Reading a predicted antibody interface on serine acetyltransferase, one mutation at a time

Target, bacterial serine acetyltransferase: MTSRKVGESFLFDVREDMRLILSYEGRSMDAKNILWAILACDAYMLLFTFRLRMLCKKYRIPFLNRLLRMFQTVFYAIELGNGIHLDHGVYFVHTLGTVVGGDARIGEGCVFFGNNTIGAARFQGSPVLERHVVIGAGVRVIGKINIGEESYLGANAVVVDDIPADWSTPPSFTASLGIP
Starting binder, an antibody Fv with heavy chain H and light chain L: VH: EVQLQESGPSLVKPSQTLSLTCSVTGDSIAYRKWSWIRKFPGNKLEYMGYINLLGSTFYHPSLKSRISITRDTSKNQYYLQLNSVTTEDTATYYCASHSFAVWGAGTTVTVSS VL: DIVLTQSPATLSVTPGDSVSLSCRASQSVGSYFHWYQQKSHESPRLLIKYATTLESGIPSRFSGSGSGTDFTLSINSVETEDFGMYFCQQLYSQNPTFGGGTKLEIK

The two are predicted to dock like this:
Amino acid sequence: MTSRKVGESFLFDVREDMRLILSYEGRSMDAKNILWAILACDAYMLLFTFRLRMLCKKYRIPFLNRLLRMFQTVFYAIELGNGIHLDHGVYFVHTLGTVVGGDARIGEGCVFFGNNTIGAARFQGSPVLERHVVIGAGVRVIGKINIGEESYLGANAVVVDDIPADWSTPPSFTASLGIP
Amino acid sequence: EVQLQESGPSLVKPSQTLSLTCSVTGDSIAYRKWSWIRKFPGNKLEYMGYINLLGSTFYHPSLKSRISITRDTSKNQYYLQLNSVTTEDTATYYCASHSFAVWGAGTTVTVSS
Amino acid sequence: DIVLTQSPATLSVTPGDSVSLSCRASQSVGSYFHWYQQKSHESPRLLIKYATTLESGIPSRFSGSGSGTDFTLSINSVETEDFGMYFCQQLYSQNPTFGGGTKLEIK
């Protein structure tokens, strides 16, 4: 198994995103399913356009970056900030009403159920979500906090403190837990 | 507190299908990944696969042709089905959360004529 | 597949001794690495997650170190309840693999 960091190779990034998104959908990596991802899978195409934005940022093509951001806002109703980091296979199940801002870092295979806010508290830094975190519909994750691997954030939870790995929050939870 | 418990037959004849159930309490299976692992005689552990929150599966390549992992969210259970078993499939079978922080107690299945 | 090689296969010690168990991965797994204890007739028990983080409820005499390919589980002053099997696991790949185990037994 070959492993690379996001941003080292555009072709690797978009292929790895495809593989992981297809896997979420129970689809093998073949020509029929690749075509399906391109033509019918909003989650993949959103992520692909984000990879293009990062490429535009790397090669200093600001007008195309702005156009791609406007495309995402118009067609997916999502705001993905210029400073964020998305690892491979981040899955936006529903894109509508989601904002990921600041310098937030989103781990491999995190799943967003929609209408989410992942953002910095002013002057305090941005969240880090470890891999395979599930973000329920309406969840807000705010501040310089870490959300541990495989955690589930229940619908409409407001999370302002660290969450350990393999933890589940109830719906409408406001996190202020000191986890030992 | 999350708890997992395996159930199913303790003896299966060669060429038959092994079917196991994992009952989960303390969490909803709809929103997390859930795994099956087995331990052979001689203490060798083998990861078998998982089912994710979308109902999609991953299977160990050596088992891919024979294995099926499914779930029933209304019963809060997920299932292992292993087709065409041989004596080499004799093992203790565990269900576990994908983070492997919580394991079931295990169920020993013997494949014998 | 990522192969994990544990050594030694068996380690015989007297209670009170301090020991180290080794696990080597065939390729880098970063910090996606766990240690387990399994006593007779029990399911595996997670001890150390992400190479160095002690799982809640595990005595502080256990510690983990390493990253990449070489990992060590240390037990400071072994107690009688610590005897049993110890397994390492990588979670870097989609196919998590386990080491062959180290048996910790009374001398």

Serine acetyltransferase carries out the first step in making cysteine from serine. The complexes described here are computer models, and the verdicts on binding are computed from them too; nothing has been measured. Binder residues carry the prefix H: or L:, residues without a prefix belong to the target, and numbering runs sequentially along each chain rather than following an antibody scheme.

The modelled site mixes greasy and charged surface. In the starting design, H:Leu53 packs against Phe113 and Val134, while H:Leu54 covers Tyr24 and Tyr91. The side chain of H:Ser56 hydrogen-bonds to the backbone of Tyr24 and Gly26. Nearby lies an acidic stretch: H:Arg32 forms a salt bridge with Asp166, H:His98 hydrogen-bonds to Glu150, and L:Tyr50 hydrogen-bonds to Glu149. L:Tyr32 packs on Arg131 and Glu149, and L:Tyr92 reaches Ser3. Each mutant below is compared with the template, meaning the best design so far.

1. What happens when a glycine in the first light-chain loop becomes leucine, L:G30L? In the template, L:Gly30 sits in CDR-L1 and makes no lasting contact with the target. Prediction: the mutant binds more weakly, so the starting design remains the template. The model does not place the new leucine reliably, so no new contact can be read. A likely reason is size: leucine adds a bulky, greasy side chain where glycine has none.

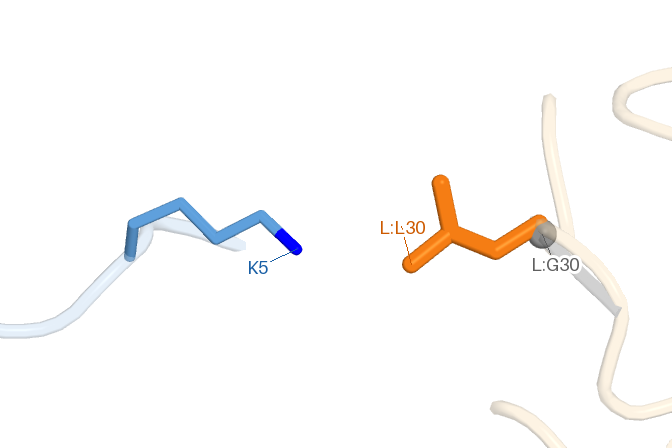
L:G30L laid onto the earlier design's pose, near target Lys5, with the old side chain in gray, the new one in orange and the target in blue. These views use one predicted model apiece and draw its polar contacts as dashes; the text follows the consensus of the predictions, so the two can differ.

2. Does a larger polar side chain help in the first heavy-chain loop, H:S28N? H:Ser28 lies in CDR-H1 but does not steadily touch the target. Prediction: the mutant underperforms the template in silico, and the template is unchanged. The position of H:Asn28 is uncertain in the model. Serine and asparagine are both polar and uncharged, and the contacts do not explain the result.

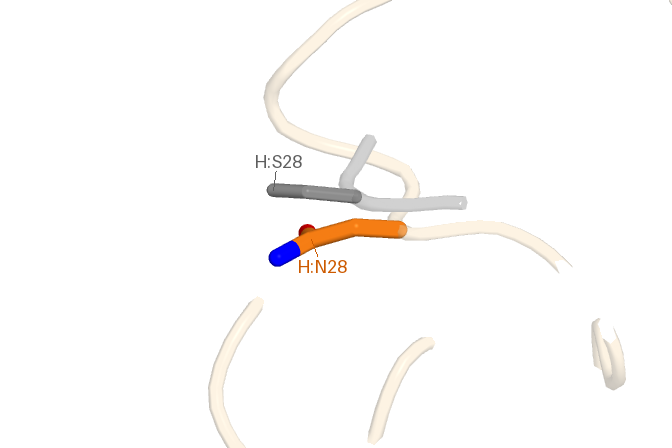
H:S28N, with no target residue close enough to be drawn.

3. What if the positive charge at the acidic patch is reversed, H:R32D? H:Arg32, in CDR-H1, packs on Asp166, forms a salt bridge with it and hydrogen-bonds to Ser168. Prediction: affinity is lower for the mutant, and the template stays as it was. The aspartate has no dependable placement, but the chemistry suggests a reason: a negative side chain cannot replace the salt bridge and would probably be repelled by Asp166.

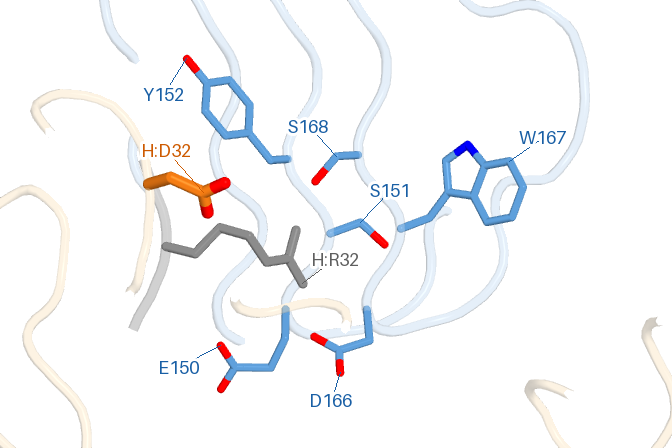
H:R32D, with target residues Glu150, Ser151, Tyr152, Asp166, Trp167 and Ser168.

4. Can the third heavy-chain loop take a proline near its end, H:V102P? H:Val102 belongs to CDR-H3 and has no steady contact with the target, so any effect would probably be indirect. Prediction: the mutant is a poorer binder than the template, which is kept. The modelled interface around H:Pro102 is not reliable enough to interpret. Proline restricts the backbone, so it may disturb the shape of the loop, though the contacts cannot confirm this.

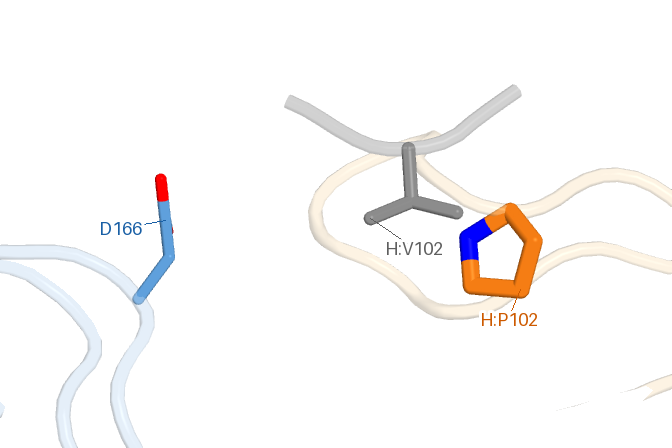
H:V102P, with target residue Asp166.

5. Would an aromatic ring suit the greasy pocket better than leucine, H:L53F? H:Leu53, in CDR-H2, packs against Phe113 and Val134. Prediction: the modelled interaction gets weaker, and leucine stays in the template. No trustworthy contacts emerge for H:Phe53. Both side chains are hydrophobic, so lost greasiness is an unlikely cause; the larger, flatter phenylalanine may simply fit this spot less well.

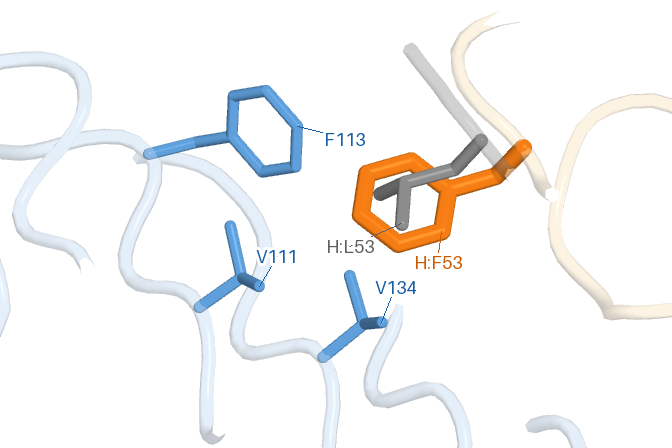
H:L53F, with target residues Val111, Phe113 and Val134.

6. What do two small changes do together, H:I29V in CDR-H1 and H:A101S in CDR-H3? H:Ile29 makes no steady contact, and H:Ala101 only grazes Asp166. Prediction: the double mutant binds much more tightly than the template and becomes the new template. Neither new side chain gains a substantial contact of its own. Instead, the whole pose shifts. The side chain of H:Asn52 now hydrogen-bonds to the backbone of Tyr24, H:Leu53 also packs on Tyr24, and L:Tyr32 hydrogen-bonds to Glu108. In exchange, H:Ser56 loses its bond to the Tyr24 backbone, H:Ser99 its packing on Asp166, and L:Tyr32 its packing on Arg131. The new arrangement probably accounts for the gain, but the credit cannot be divided between the two mutations.

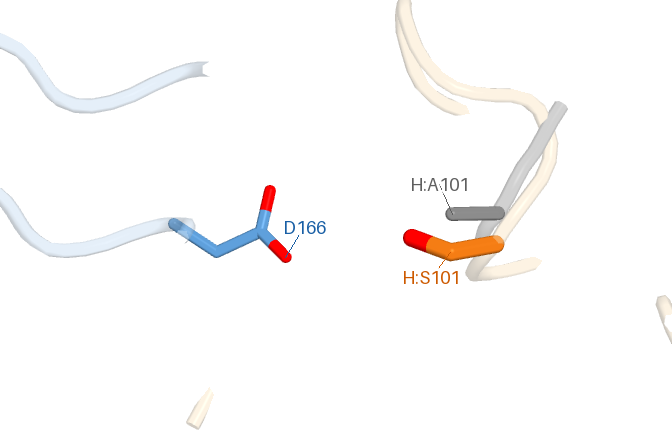
H:A101S, with the old binder laid onto the new pose, near target Asp166.

7. Can larger side chains work at two heavy-chain positions at once, H:S56Y and H:H98K? In the template, H:Ser56 packs on Glu25, while H:His98 packs on and hydrogen-bonds to Glu150. Prediction: the double mutant binds far more weakly, so both mutations are dropped. H:Tyr56 still packs on Glu25, but H:Lys98 only skims Glu150 despite its opposite charge. The pose moves: H:Arg32 loses a hydrogen bond to the backbone of Glu150, and H:Leu53 loses its packing on Tyr24 and Phe113. New light-chain contacts with Arg131 and Glu149 do not make up for this. The added bulk may have pushed the heavy chain out of place, but the pair does not show which mutation matters more.

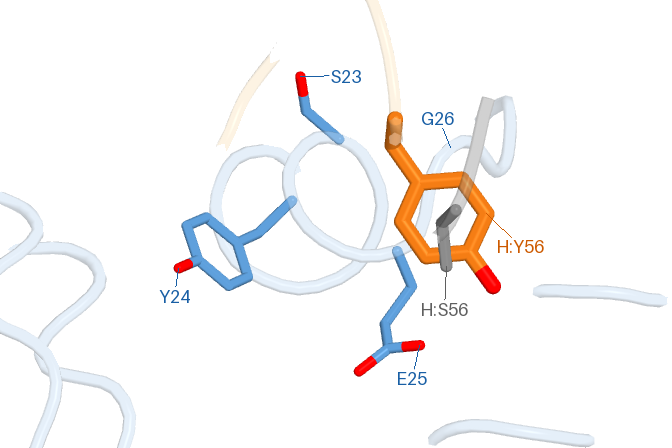
H:S56Y, with target residues Ser23, Tyr24, Glu25 and Gly26.

8. How much rests on two tyrosines, one in each chain, when they change together as H:Y50P and L:Y32F? H:Tyr50, in CDR-H2, hydrogen-bonds through its side chain to the backbone of Ser23. L:Tyr32, in CDR-L1, hydrogen-bonds to Glu16 and Glu108 and packs on Glu108. Prediction: the mutant is a much poorer binder, and the template keeps both tyrosines. The replacements cannot be placed with confidence. Both mutations remove a tyrosine hydroxyl, so lost hydrogen bonding is a reasonable explanation, but the two effects cannot be separated.

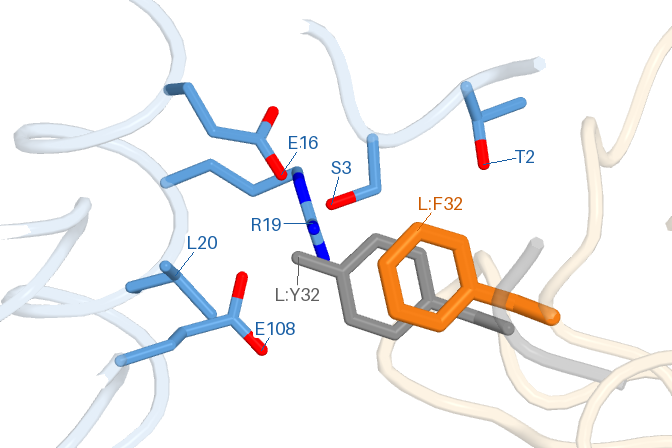
L:Y32F, with target residues Thr2, Ser3, Glu16, Arg19, Leu20 and Glu108.

9. What if the leucine in the greasy pocket becomes smaller and more polar, H:L53T? In the template, H:Leu53 packs on Tyr24, Val111, Phe113 and Val134. Prediction: affinity is far lower for the mutant, and the leucine is retained. The model gives no clear footing for H:Thr53. Threonine offers less hydrophobic surface, which probably suits these mostly greasy neighbors poorly.

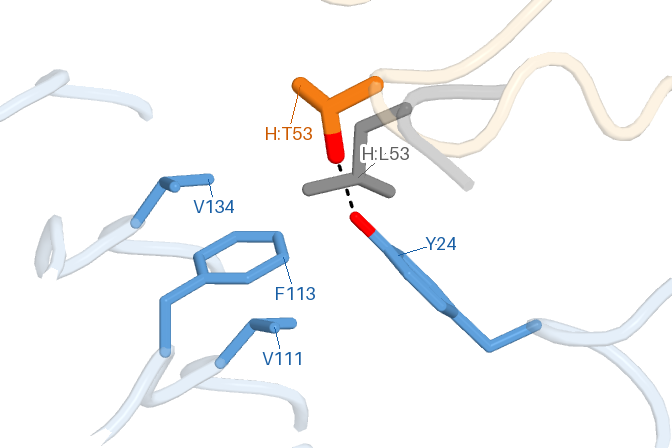
H:L53T, with target residues Tyr24, Val111, Phe113 and Val134.

10. Does L:G30L behave differently now that the template has changed? L:Gly30 makes only slight contact with Ser3 in this pose. Prediction: the mutant underperforms by a wide margin, and glycine stays. The leucine again lacks a reliable position. The same inference fits as before: a bulky, greasy side chain seems unwelcome here, now beside a small polar serine.

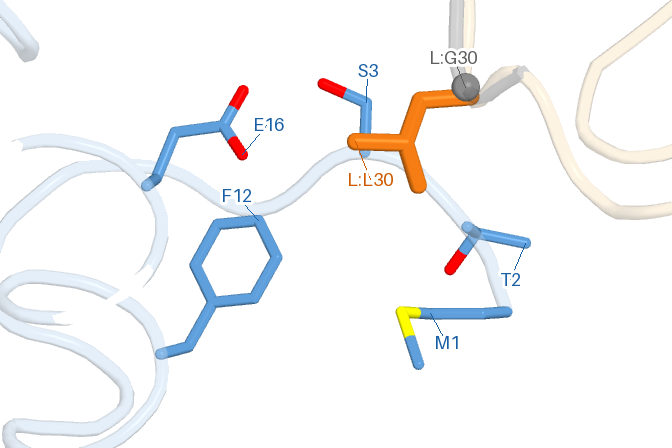
L:G30L laid onto the earlier design's pose, with target residues Met1, Thr2, Ser3, Phe12 and Glu16.

11. Could a longer side chain make more of Asp166, H:S101H? H:Ser101, in CDR-H3, just brushes that aspartate. Prediction: the mutant binds more weakly than the template, which keeps its serine. Yet H:His101 does gain a hydrogen bond to Asp166 and packs on it. H:Lys33 also forms a salt bridge with Glu150. The cost lies elsewhere: the pose shifts, and H:Asn52 loses its bond to the Tyr24 backbone, H:Leu53 its packing on Tyr24, and H:His98 its hydrogen bond to Glu150. The larger histidine may win its local contact by displacing better ones.

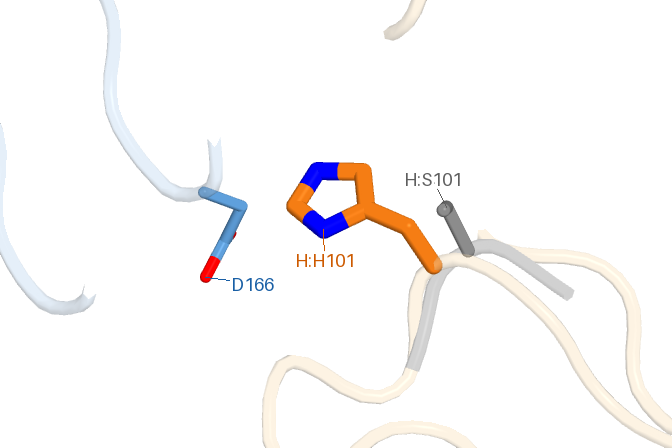
H:S101H, with the old binder laid onto the new pose, near target Asp166.

12. Can tyrosine stand in for asparagine in CDR-H2, H:N52Y? The side chain of H:Asn52 hydrogen-bonds to the backbone of Tyr24. Prediction: the modelled interaction becomes much weaker, and the template is left alone. No dependable contacts can be read for H:Tyr52. Tyrosine is much larger and lacks asparagine's amide group, so it probably cannot keep the same hydrogen bond in the same space.

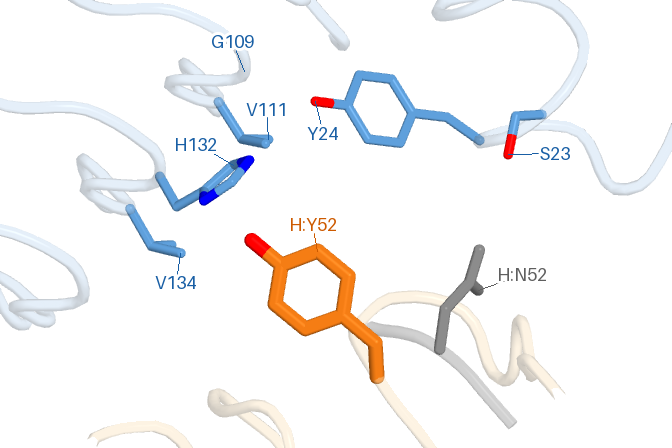
H:N52Y, with target residues Ser23, Tyr24, Gly109, Val111, His132 and Val134.

13. What does H:S28N do in the current template? H:Ser28 still has no steady contact with the target. Prediction: the mutant outperforms the template and replaces it. H:Asn28 makes no steady contact either, so the interface does not show where the gain comes from. The same mutation was predicted to weaken the starting design, which suggests that its effect depends on the surrounding design.

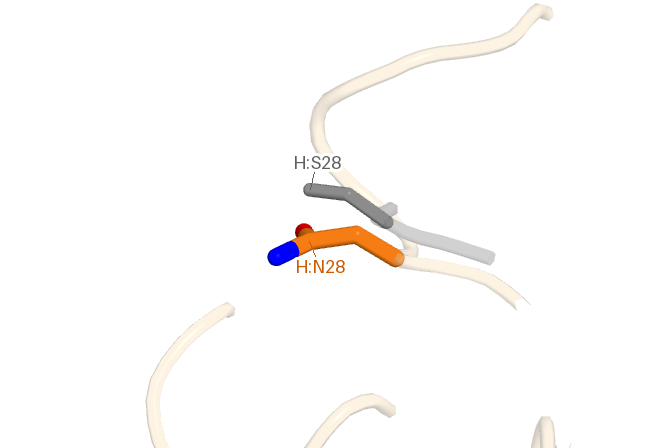
H:S28N in the later template, with no target residue close enough to be drawn.

14. Is a neutral amide a good match for the acidic patch, H:H98Q? In this template, H:His98, in CDR-H3, makes only light contact with His132 and Glu150. Prediction: affinity is higher for the mutant, which becomes the new template. H:Gln98 now packs on Glu150. Glutamine is polar and flexible, so it may settle against the glutamate more easily than histidine's ring does.

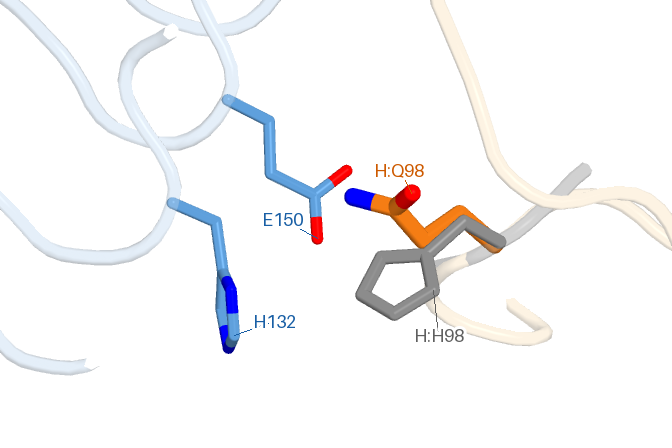
H:H98Q, with target residues His132 and Glu150.

15. What if two more tyrosines lose their hydroxyls, with H:Y31L also giving up its ring and L:Y50F keeping it? H:Tyr31, in CDR-H1, packs on Tyr152 and Ser168. L:Tyr50, in CDR-L2, packs on Arg131. Prediction: the double mutant is a far poorer binder, and the template keeps both tyrosines. Neither replacement has a clear position in the model. Losing the aromatic ring beside Tyr152 may hurt, as may losing polarity near Arg131, but the pair cannot show how much each contributes.

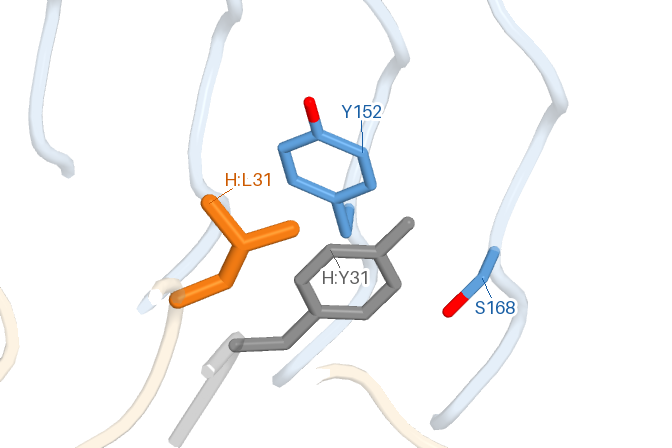
H:Y31L, with target residues Tyr152 and Ser168.

The best design overall is therefore the template from the fourteenth comparison. It carries H:S28N, H:I29V, H:H98Q and H:A101S, and it is predicted to bind far more tightly than the starting design.

Final binder, heavy and light chains: VH: EVQLQESGPSLVKPSQTLSLTCSVTGDNVAYRKWSWIRKFPGNKLEYMGYINLLGSTFYHPSLKSRISITRDTSKNQYYLQLNSVTTEDTATYYCASQSFSVWGAGTTVTVSS VL: DIVLTQSPATLSVTPGDSVSLSCRASQSVGSYFHWYQQKSHESPRLLIKYATTLESGIPSRFSGSGSGTDFTLSINSVETEDFGMYFCQQLYSQNPTFGGGTKLEIK

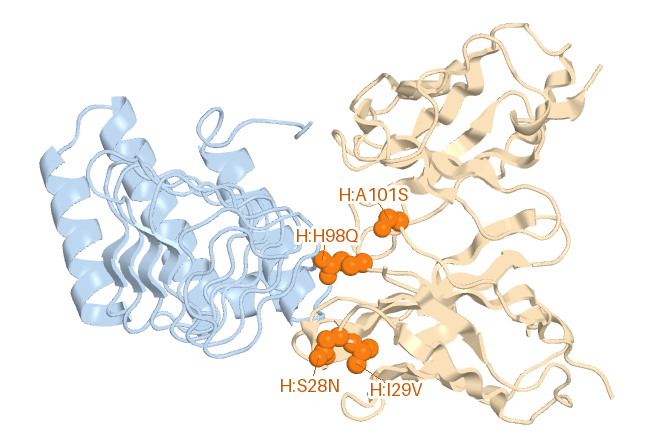
The whole final complex, with the target in pale blue, the binder in pale orange, and the side chains that differ from the start as orange spheres.

What does this target want from a binder? The predictions favor a heavy chain that combines greasy packing with precise polar contacts. At H:53, leucine is the best of the side chains tried: in the final model it packs on Tyr24, Phe113 and Val134, while larger phenylalanine and more polar threonine both score as weaker choices. Beside it, H:Leu54 covers Tyr24, Tyr91 and Phe113, though no substitute was tested. H:52 favors a compact side chain that can hydrogen-bond to the Tyr24 backbone, as asparagine does; tyrosine is disfavored.

Around the acidic patch, the predictions speak against a negative charge at H:32. The final H:Arg32 hydrogen-bonds to Ser168 and the backbone of Glu150. H:98 favors glutamine, which packs on Glu150. Lysine looks poor there, but it was tried only alongside H:S56Y, so neither change can be blamed alone. At H:101, small serine is preferred to histidine, even though histidine makes more contact with Asp166. Serine's advantage over the original alanine is less certain, because it arrived together with H:I29V.

Tyrosines appear to anchor much of the rest. H:Tyr31 packs on Tyr152 and Ser168, H:Tyr50 hydrogen-bonds to the Ser23 backbone, L:Tyr32 hydrogen-bonds to Glu108, and L:Tyr50 packs on Arg131. The predictions favor keeping them, but each was changed only as part of a pair, so their separate importance is unknown. L:Tyr92 also contacts Glu16 and Arg19 and was never varied.

Positions with little or no target contact still matter. Leucine at L:30 is disfavored in both templates tried, and so is proline at H:102. Asparagine at H:28 looks helpful only in the later template. The broader lesson is to judge a mutation by the whole modelled interface: a new local contact is a poor trade if it pulls H:Asn52 and H:Leu53 away from Tyr24.